The binder covers a patch of a YkgJ family cysteine cluster protein, from miscellaneous Crenarchaeota group-1 archaeon SG8-32-1, where two helical leucines lie beside a loop rich in nonpolar residues. Several lysines and the target's N-terminus border the patch. The binder is a helical minibinder of 80 residues.

Target sequence: MNYTLATITLSKNKNISKLLVTQKQFRFKCKRCADLCCKLGGPELLEEDVKRIEASGYLRKHFLLSEKMHTSGLTHAVGALKTKNNGSCIFLSENHQMENICSIYEFRPVLCRIYPFKIERLNQNTTVLKFIPCCKGLNNPEGKILDEKFFSRLLNKFIKLVDSNNQVAQRPKK

Starting binder sequence: GILEIIEYIKKNGSKRGKELADILLQFAKKDPKNKKILLDFMKTPKGKRLKELLIEYMKKGDTHMVNSSLEYIADLVINQ

Modelled complex:
Amino acid sequence: MNYTLATITLSKNKNISKLLVTQKQFRFKCKRCADLCCKLGGPELLEEDVKRIEASGYLRKHFLLSEKMHTSGLTHAVGALKTKNNGSCIFLSENHQMENICSIYEFRPVLCRIYPFKIERLNQNTTVLKFIPCCKGLNNPEGKILDEKFFSRLLNKFIKLVDSNNQVAQRPKK
Amino acid sequence: GILEIIEYIKKNGSKRGKELADILLQFAKKDPKNKKILLDFMKTPKGKRLKELLIEYMKKGDTHMVNSSLEYIADLVINQ
Repeated sequence: MNYTLATITLSKNKNISKLLVTQKQFRFKCKRCADLCCKLGGPELLEEDVKRIEASGYLRKHFLLSEKMHTSGLTHAVGALKTKNNGSCIFLSENHQMENICSIYEFRPVLCRIYPFKIERLNQNTTVLKFIPCCKGLNNPEGKILDEKFFSRLLNKFIKLVDSNNQVAQRPKK
Repeated sequence: GILEIIEYIKKNGSKRGKELADILLQFAKKDPKNKKILLDFMKTPKGKRLKELLIEYMKKGDTHMVNSSLEYIADLVINQ
């Protein structure tokens, strides 16, 4: 089914000029289940994501796949998280109770922080924000209501991260 | 393959699972081009992984994740 949650009109500067929430009955809170978001592989990464993961104690060579990716809204991704042989994210692990966890949850890449939400362009003037239907965090009764405030905060965070990485990526070191 | 799994869910699944299975089967039945779209998606790395997970969830009796996996397949195949 179609989980269109909001319609977004962008200005020429990619600022949000209009945001219309189309369905206000949904709530969301991540259940930390590390299910399909991690079992289907890891996301594309910004350099900021790589530095954050390194600072938490991991070597770049251990987790970063530098090959070119074409599947996300991150125009200046520097690579993606490596996967295990079965296709799961390299950071998918289990706790002592045999429950799936993300071993870097508090240091998650930006795309993991905005999962399960995605942006799709319908035409030049109209962009929609959708919910990926496979996330158990949807309709969590303890969750935040998916209203204009929620989406405005989410989209502003996403736009700022893309713009910051753009500037860094355009300054090659020697 | 994936069509046999979907037929099984249509016959034996939860109420929501049967609905999703029927949507996918009607999509594939309506036009041979639609059937090709579904089968081609299932050959992609994401499609293969979703099929493996769907089978695992069916074995575990995890009805919620069976339904969610079918819904994700339908979203990627029909709405794209």

All structures and changes in binding described here come from computation, not measurement.

At the start, binder helix 4 lays Arg49, Leu50 and Leu53 against target Leu40, while helix 5 runs along the target loop from Ile132 to Lys136. Each mutant is made from the running best, initially the starting design, and compared with it.

## Mutant 1

Lys51Tyr/Leu53Gln is predicted to be deleterious. Binder Leu53 rests against target Leu36, Lys39 and Leu40, whereas binder Lys51 has no lasting contact. The mutant cannot be placed reliably on the target. A polar amide probably suits this leucine surface poorly, although the two substitutions are not separated.

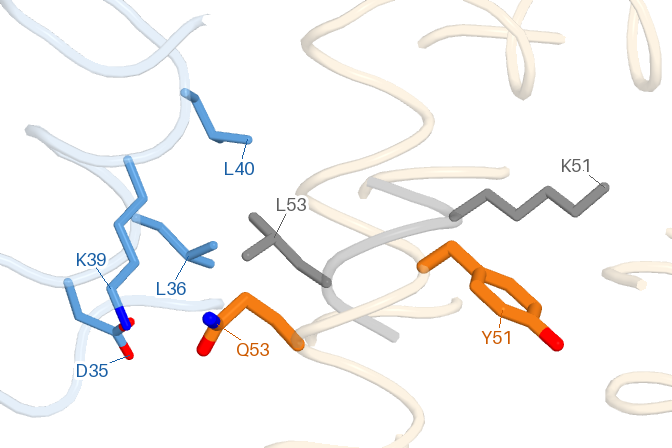
Leu53Gln and Lys51Tyr with target Leu36, Lys39 and Leu40; old side chains are gray, new ones orange and target residues blue. Each close-up shows one of several predicted models, with close polar atoms joined by dashes; the discussion ignores those that don't recur across predictions.

## Mutant 2

His64Glu/Asp75Trp is predicted to be beneficial and becomes the running best. Binder Asp75 forms a salt bridge with target Lys118. Tryptophan gives up that charge pair but lies against target Tyr3, Lys118, Ile132 and Pro133, and binder Ile23 gains contact with target Met1. Position 64 only grazes target Lys136 with either side chain. The likeliest source of the gain is the broad indole ring covering nonpolar surface, though neither substitution is tested alone.

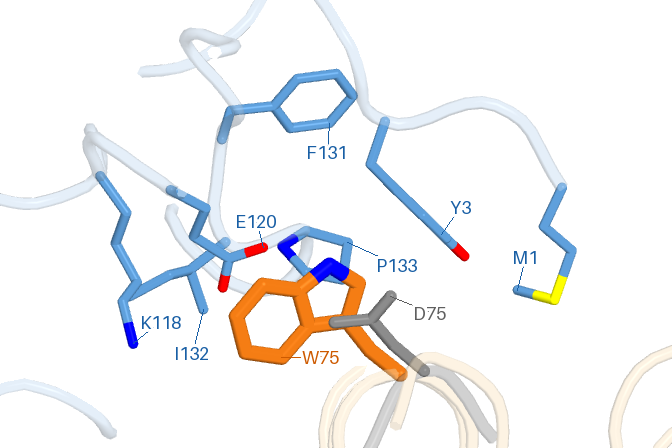
Asp75Trp among target Tyr3, Lys118, Ile132 and Pro133.

## Mutant 3

The prediction for Glu52Val/Tyr57Phe/Glu71Asp is deleterious. Without its hydroxyl, binder residue 57 loses hydrogen bonds to target Asp35 and Lys39. The shorter acid at 71 keeps a hydrogen bond to target Tyr3 and contact with Pro133, but no longer lies against target Met1 and Tyr3. Binder Arg49 also loses its bond to target Ser88, while position 52 stays off the interface. These small losses may add up.

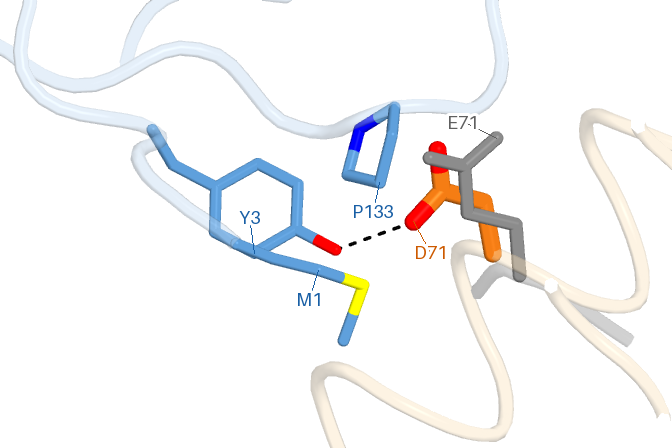
Glu71Asp beside target Met1, Tyr3 and Pro133.

## Mutant 4

Leu20Tyr/Tyr57Asp/Glu71Phe is predicted to be strongly deleterious. In the running best, binder Leu20 touches target Met1, binder Tyr57 bonds to target Asp35 and Lys39, and binder Glu71 bonds to target Tyr3. No dependable complex emerges for the mutant. The new aspartate may repel target Asp35, and the two new rings may crowd the target's N-terminus.

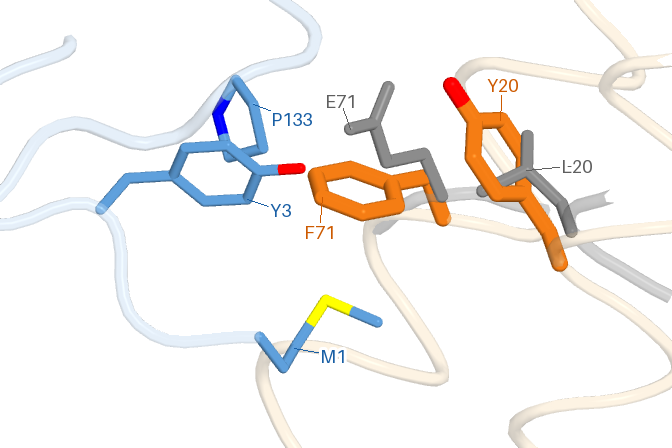
Glu71Phe and Leu20Tyr with target Met1, Tyr3 and Pro133.

## Mutant 5

Asp40Val/Glu52Arg is predicted to be neutral and is not kept. Neither position holds a steady contact before or after. Binder Arg49 loses its hydrogen bonds to target Ser88 and the Lys39 backbone while settling against target Gly87, which suggests that those particular bonds are dispensable.

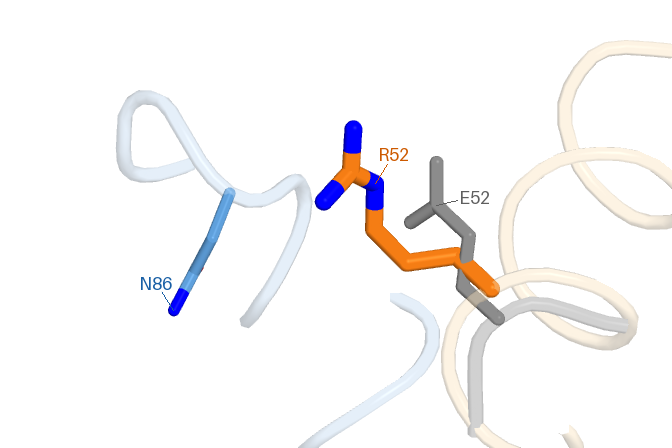
Glu52Arg with target Asn86.

## Mutant 6

A strongly deleterious effect is predicted for Arg16Gln/Phe41Leu/Ser69Asp. Binder Arg16 and Ser69 only brush target Met1 and Leu36 respectively, and binder Phe41 has no steady partner on the target. These contacts explain little, and the mutant's placement is uncertain. A charge beside target Leu36 could be costly, or losing the phenylalanine could disturb the binder's own fold.

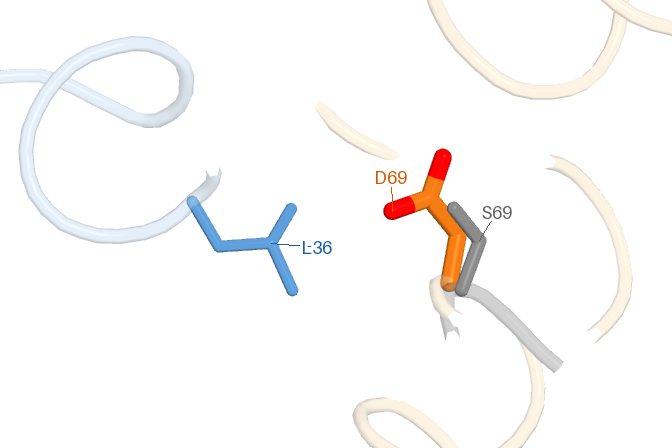
Ser69Asp next to target Leu36.

## Mutant 7

Ser68Ala/Tyr72Trp comes out neutral in the prediction, so the running best stands. Alanine touches target Cys134 just as serine does. Tryptophan keeps the tyrosine's contacts with target Leu40, Ile132 and Cys134, and adds target Leu36 and a hydrogen bond to Tyr115. Meanwhile binder Trp75 trades target Pro133 for Lys130. The site seems to accept a larger aromatic ring, but the added contacts bring no net gain.

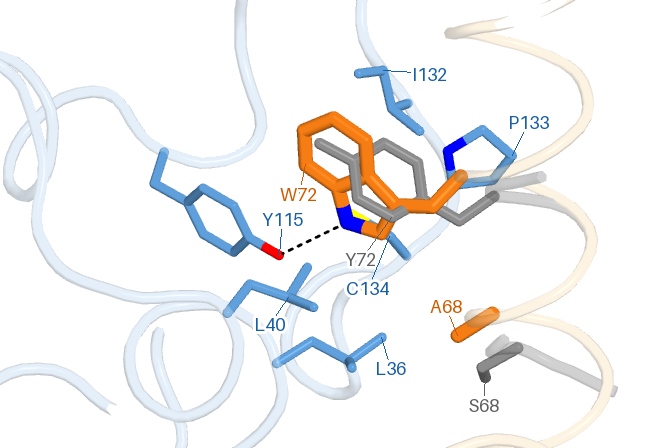
Tyr72Trp and Ser68Ala among target Leu36, Leu40, Tyr115, Ile132 and Cys134.

## Mutant 8

Lys51Phe/Thr63Ser/Ser68Ile is predicted to be strongly beneficial, and all three substitutions join the running best. Isoleucine keeps the serine's contact with target Cys134 and also reaches target Lys136. Binder Leu50 gains contact with target Leu36, although binder Lys60 comes near the like charge of target Lys39. Positions 51 and 63 make no steady contact in either form. Better nonpolar cover of the loop by the isoleucine is a plausible cause, but the other two substitutions may contribute indirectly.

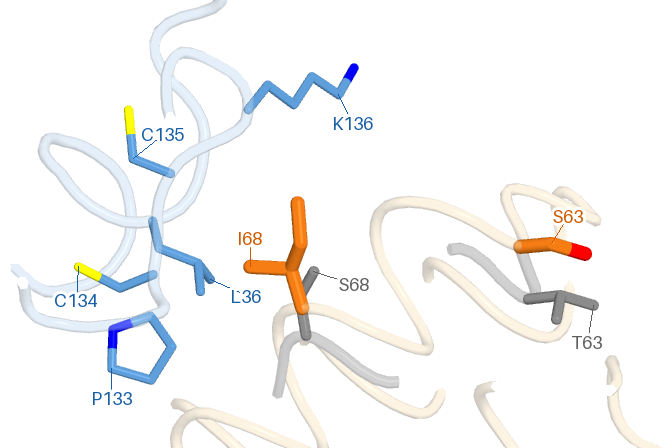
Ser68Ile and Thr63Ser with target Leu36 and the loop from Pro133 to Lys136.

## Mutant 9

For Arg49Asn/Tyr72Ile, the predicted effect is strongly deleterious. Binder Arg49 lies on target Leu40 and hydrogen-bonds to target Ser88 and the backbones of Lys39 and Asn86. Binder Tyr72 spans target Leu40, Ile132 and Cys134. The mutant has no trustworthy bound structure, perhaps because both replacements are too short to bridge these separate segments.

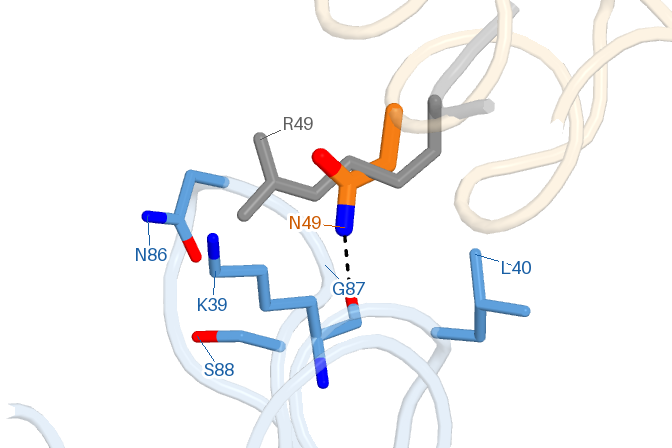
Arg49Asn with target Lys39, Leu40, Asn86 and Ser88.

## Mutant 10

Tyr57Trp/Ser69Thr/Asn79Met is predicted to be deleterious. Binder Tyr57 now only skims the target, and tryptophan makes firmer contact with target Asp35. Methionine likewise firms up a faint contact with target Tyr3, while position 69 still just grazes target Leu36. However, binder Leu50 and Met65 lose target Leu36, and binder Leu53 loses target Leu40. Gains at the rim appear not to repay losses at the center.

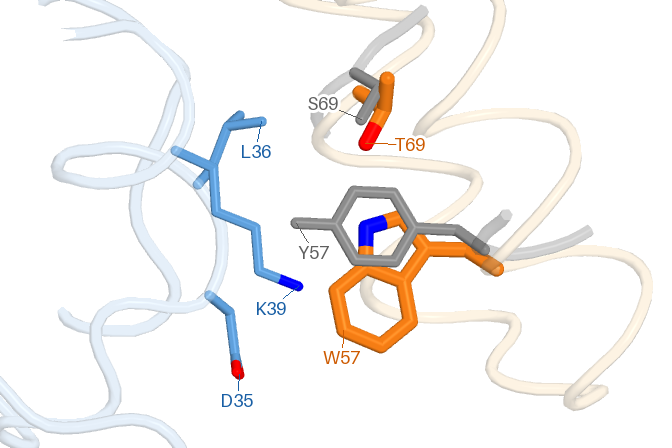
Tyr57Trp and Ser69Thr with target Asp35, Leu36 and Lys39.

## Mutant 11

Tyr57His/Glu64Phe/Trp75Asp is computed to be strongly deleterious. It removes the indole that covers target Tyr3, Lys118, Ile132 and Pro133, the glutamate now resting on target Lys136, and the lightly engaged tyrosine. No convincing placement is found. The result fits an important role for binder Trp75, though the other substitutions may share the cost.

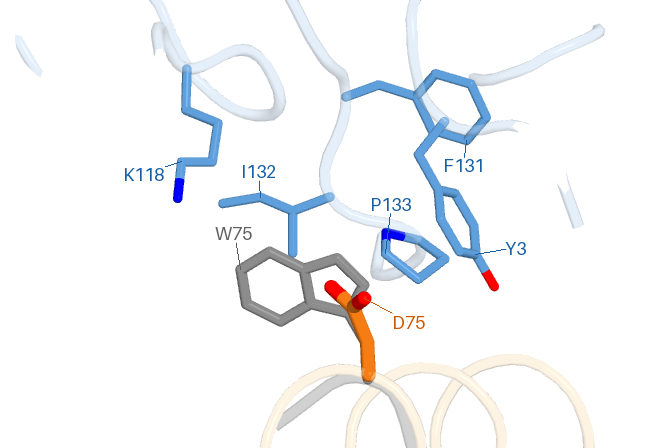
Trp75Asp, overlaid on the earlier design's pose, with target Tyr3, Lys118, Ile132 and Pro133.

## Mutant 12

The prediction for Lys46Ile/Ser69Asp/Glu71Asp is strongly deleterious. Binder Lys46 and Ser69 lightly touch target Leu40 and Leu36 respectively, and binder Glu71 engages target Tyr3 and Pro133. The mutant's contacts cannot be read with confidence. It shares Ser69Asp with mutant 6, strengthening the suspicion that a carboxylate is unwelcome near target Leu36.

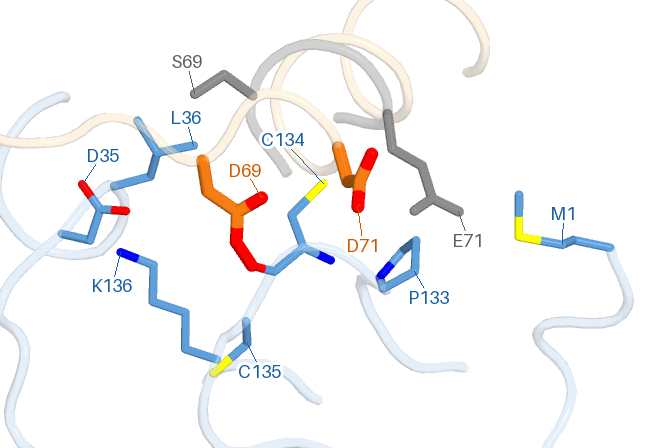
Glu71Asp and Ser69Asp with target Met1, Leu36, Pro133 and Cys134.

## Mutant 13

Lys46Tyr/Tyr72Arg/Asn79Leu is predicted to be strongly deleterious. Arginine at 72 keeps target Ile132 and hydrogen-bonds to target Tyr115 and the Pro133 backbone, but gives up the tyrosine's contacts with target Leu40 and Cys134. Binder Leu50 also loses target Leu36. The new residues at 46 and 79 sit more firmly on target Leu40 and Tyr3 respectively. Apparently these additions cannot offset putting a charge where a ring covers nonpolar surface.

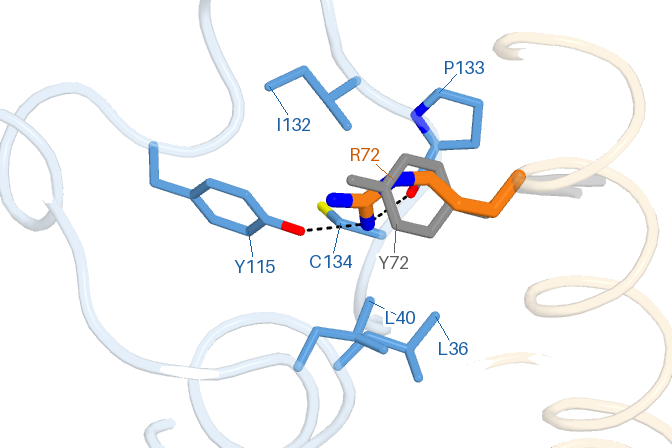
Tyr72Arg among target Leu40, Tyr115, Ile132, Pro133 and Cys134.

## Mutant 14

A deleterious effect is predicted for Ile68Leu/Glu71Asp. Leucine retains target Cys134 and Lys136 and adds Cys135, but binder Leu50 slips off target Leu36. As in mutant 3, aspartate still hydrogen-bonds to target Tyr3 but no longer lies against it. Either the shorter acid or the altered branching at 68 could be responsible.

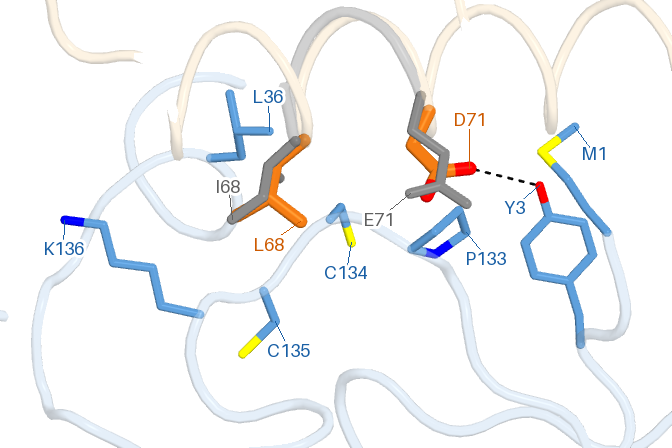
Ile68Leu and Glu71Asp with target Tyr3, Leu36 and the loop from Pro133 to Lys136.

## Mutant 15

Lys15Pro/Pro45Arg is predicted to be neutral and is not carried forward. Neither original residue has a lasting target contact. The new proline makes none either, and the arginine merely brushes target Thr83. Both positions seem too peripheral for these changes to matter.

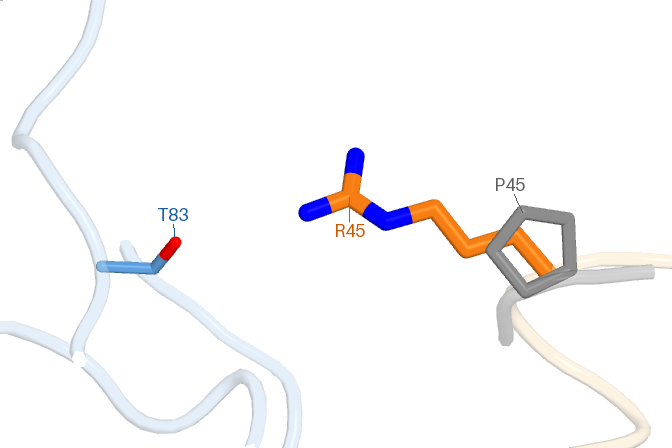
Pro45Arg near target Thr83.

## Mutant 16

Arg49Gly/Leu50Val/Met65Leu is expected to be strongly deleterious. Besides the hydrogen bonds of binder Arg49, it puts at stake the contacts of binder Leu50 with target Leu36 and Leu40, and of binder Met65 with target Asp35, Leu36 and Lys136. The mutant finds no reliable binding position. All three replacements have less reach, probably uncovering the target leucines, and glycine and valine may also weaken helix 4.

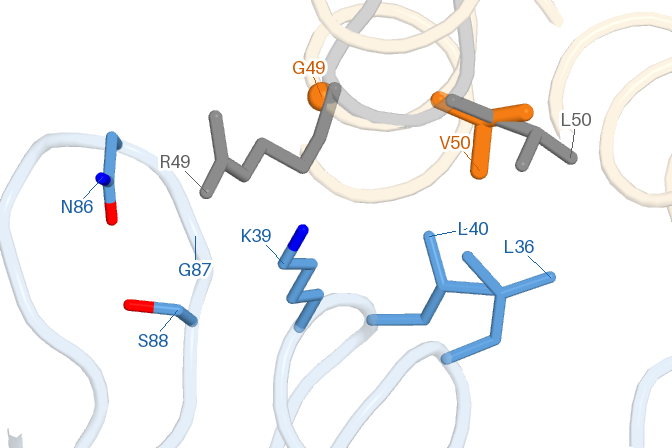
Arg49Gly and Leu50Val with target Leu36, Lys39, Leu40, Asn86 and Ser88.

## Mutant 17

For Arg49Asn/Tyr57Lys/Glu64Arg, the prediction is strongly deleterious. The long side chain that reaches target Asn86 and Ser88 is shortened again, and positive charges replace residues near target Lys39 and Lys136. Lost reach and charge repulsion are both plausible, but the modelled complex is too uncertain to distinguish them.

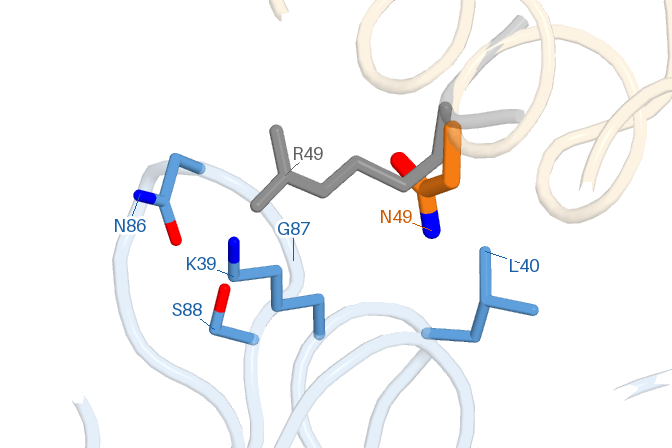
Arg49Asn, overlaid on the earlier design's pose, with target Lys39, Leu40, Asn86 and Ser88.

## The final design

The overall best is mutant 8, which carries Lys51Phe/Thr63Ser/His64Glu/Ser68Ile/Asp75Trp relative to the start. It is predicted to bind far better than the starting design, and its interface is modelled with confidence.

Final binder sequence: GILEIIEYIKKNGSKRGKELADILLQFAKKDPKNKKILLDFMKTPKGKRLFELLIEYMKKGDSEMVNISLEYIAWLVINQ

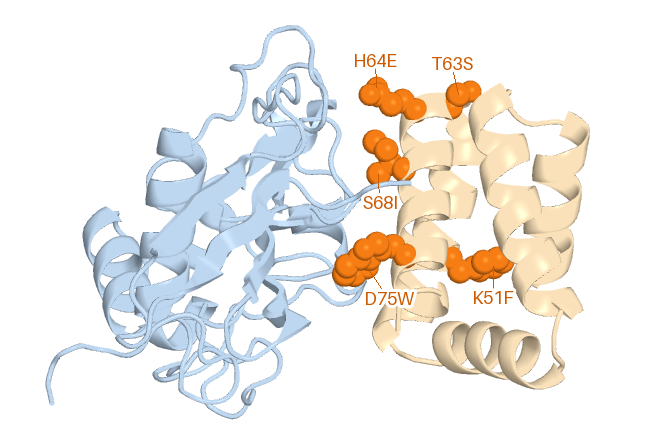
The whole final complex, with the target pale blue, the binder pale orange and the substituted side chains as orange spheres.

The predictions favor continuous nonpolar cover of target Leu36, Leu40 and the loop from Ile132 to Lys136. On the binder, that means aliphatic side chains at Leu50, Leu53, Met65 and Ile68, an aromatic ring at 72, either tyrosine or tryptophan, and tryptophan at 75 to reach target Tyr3 and Pro133. At the edges they favor long polar side chains that both lie on the surface and form hydrogen bonds, as binder Arg49 and Glu71 do. Binder Tyr57 is worth keeping despite its light contact, since every mutant replacing it fares worse. Because the substitutions always come in groups, these assignments remain inferences.

The predictions disfavor charge at binder positions 69 and 72, a polar residue at 53, shorter side chains at 49 and 71, and possibly extra positive charge near the target's lysines. They also argue against adding contacts at the rim at the expense of those with the target's two central leucines.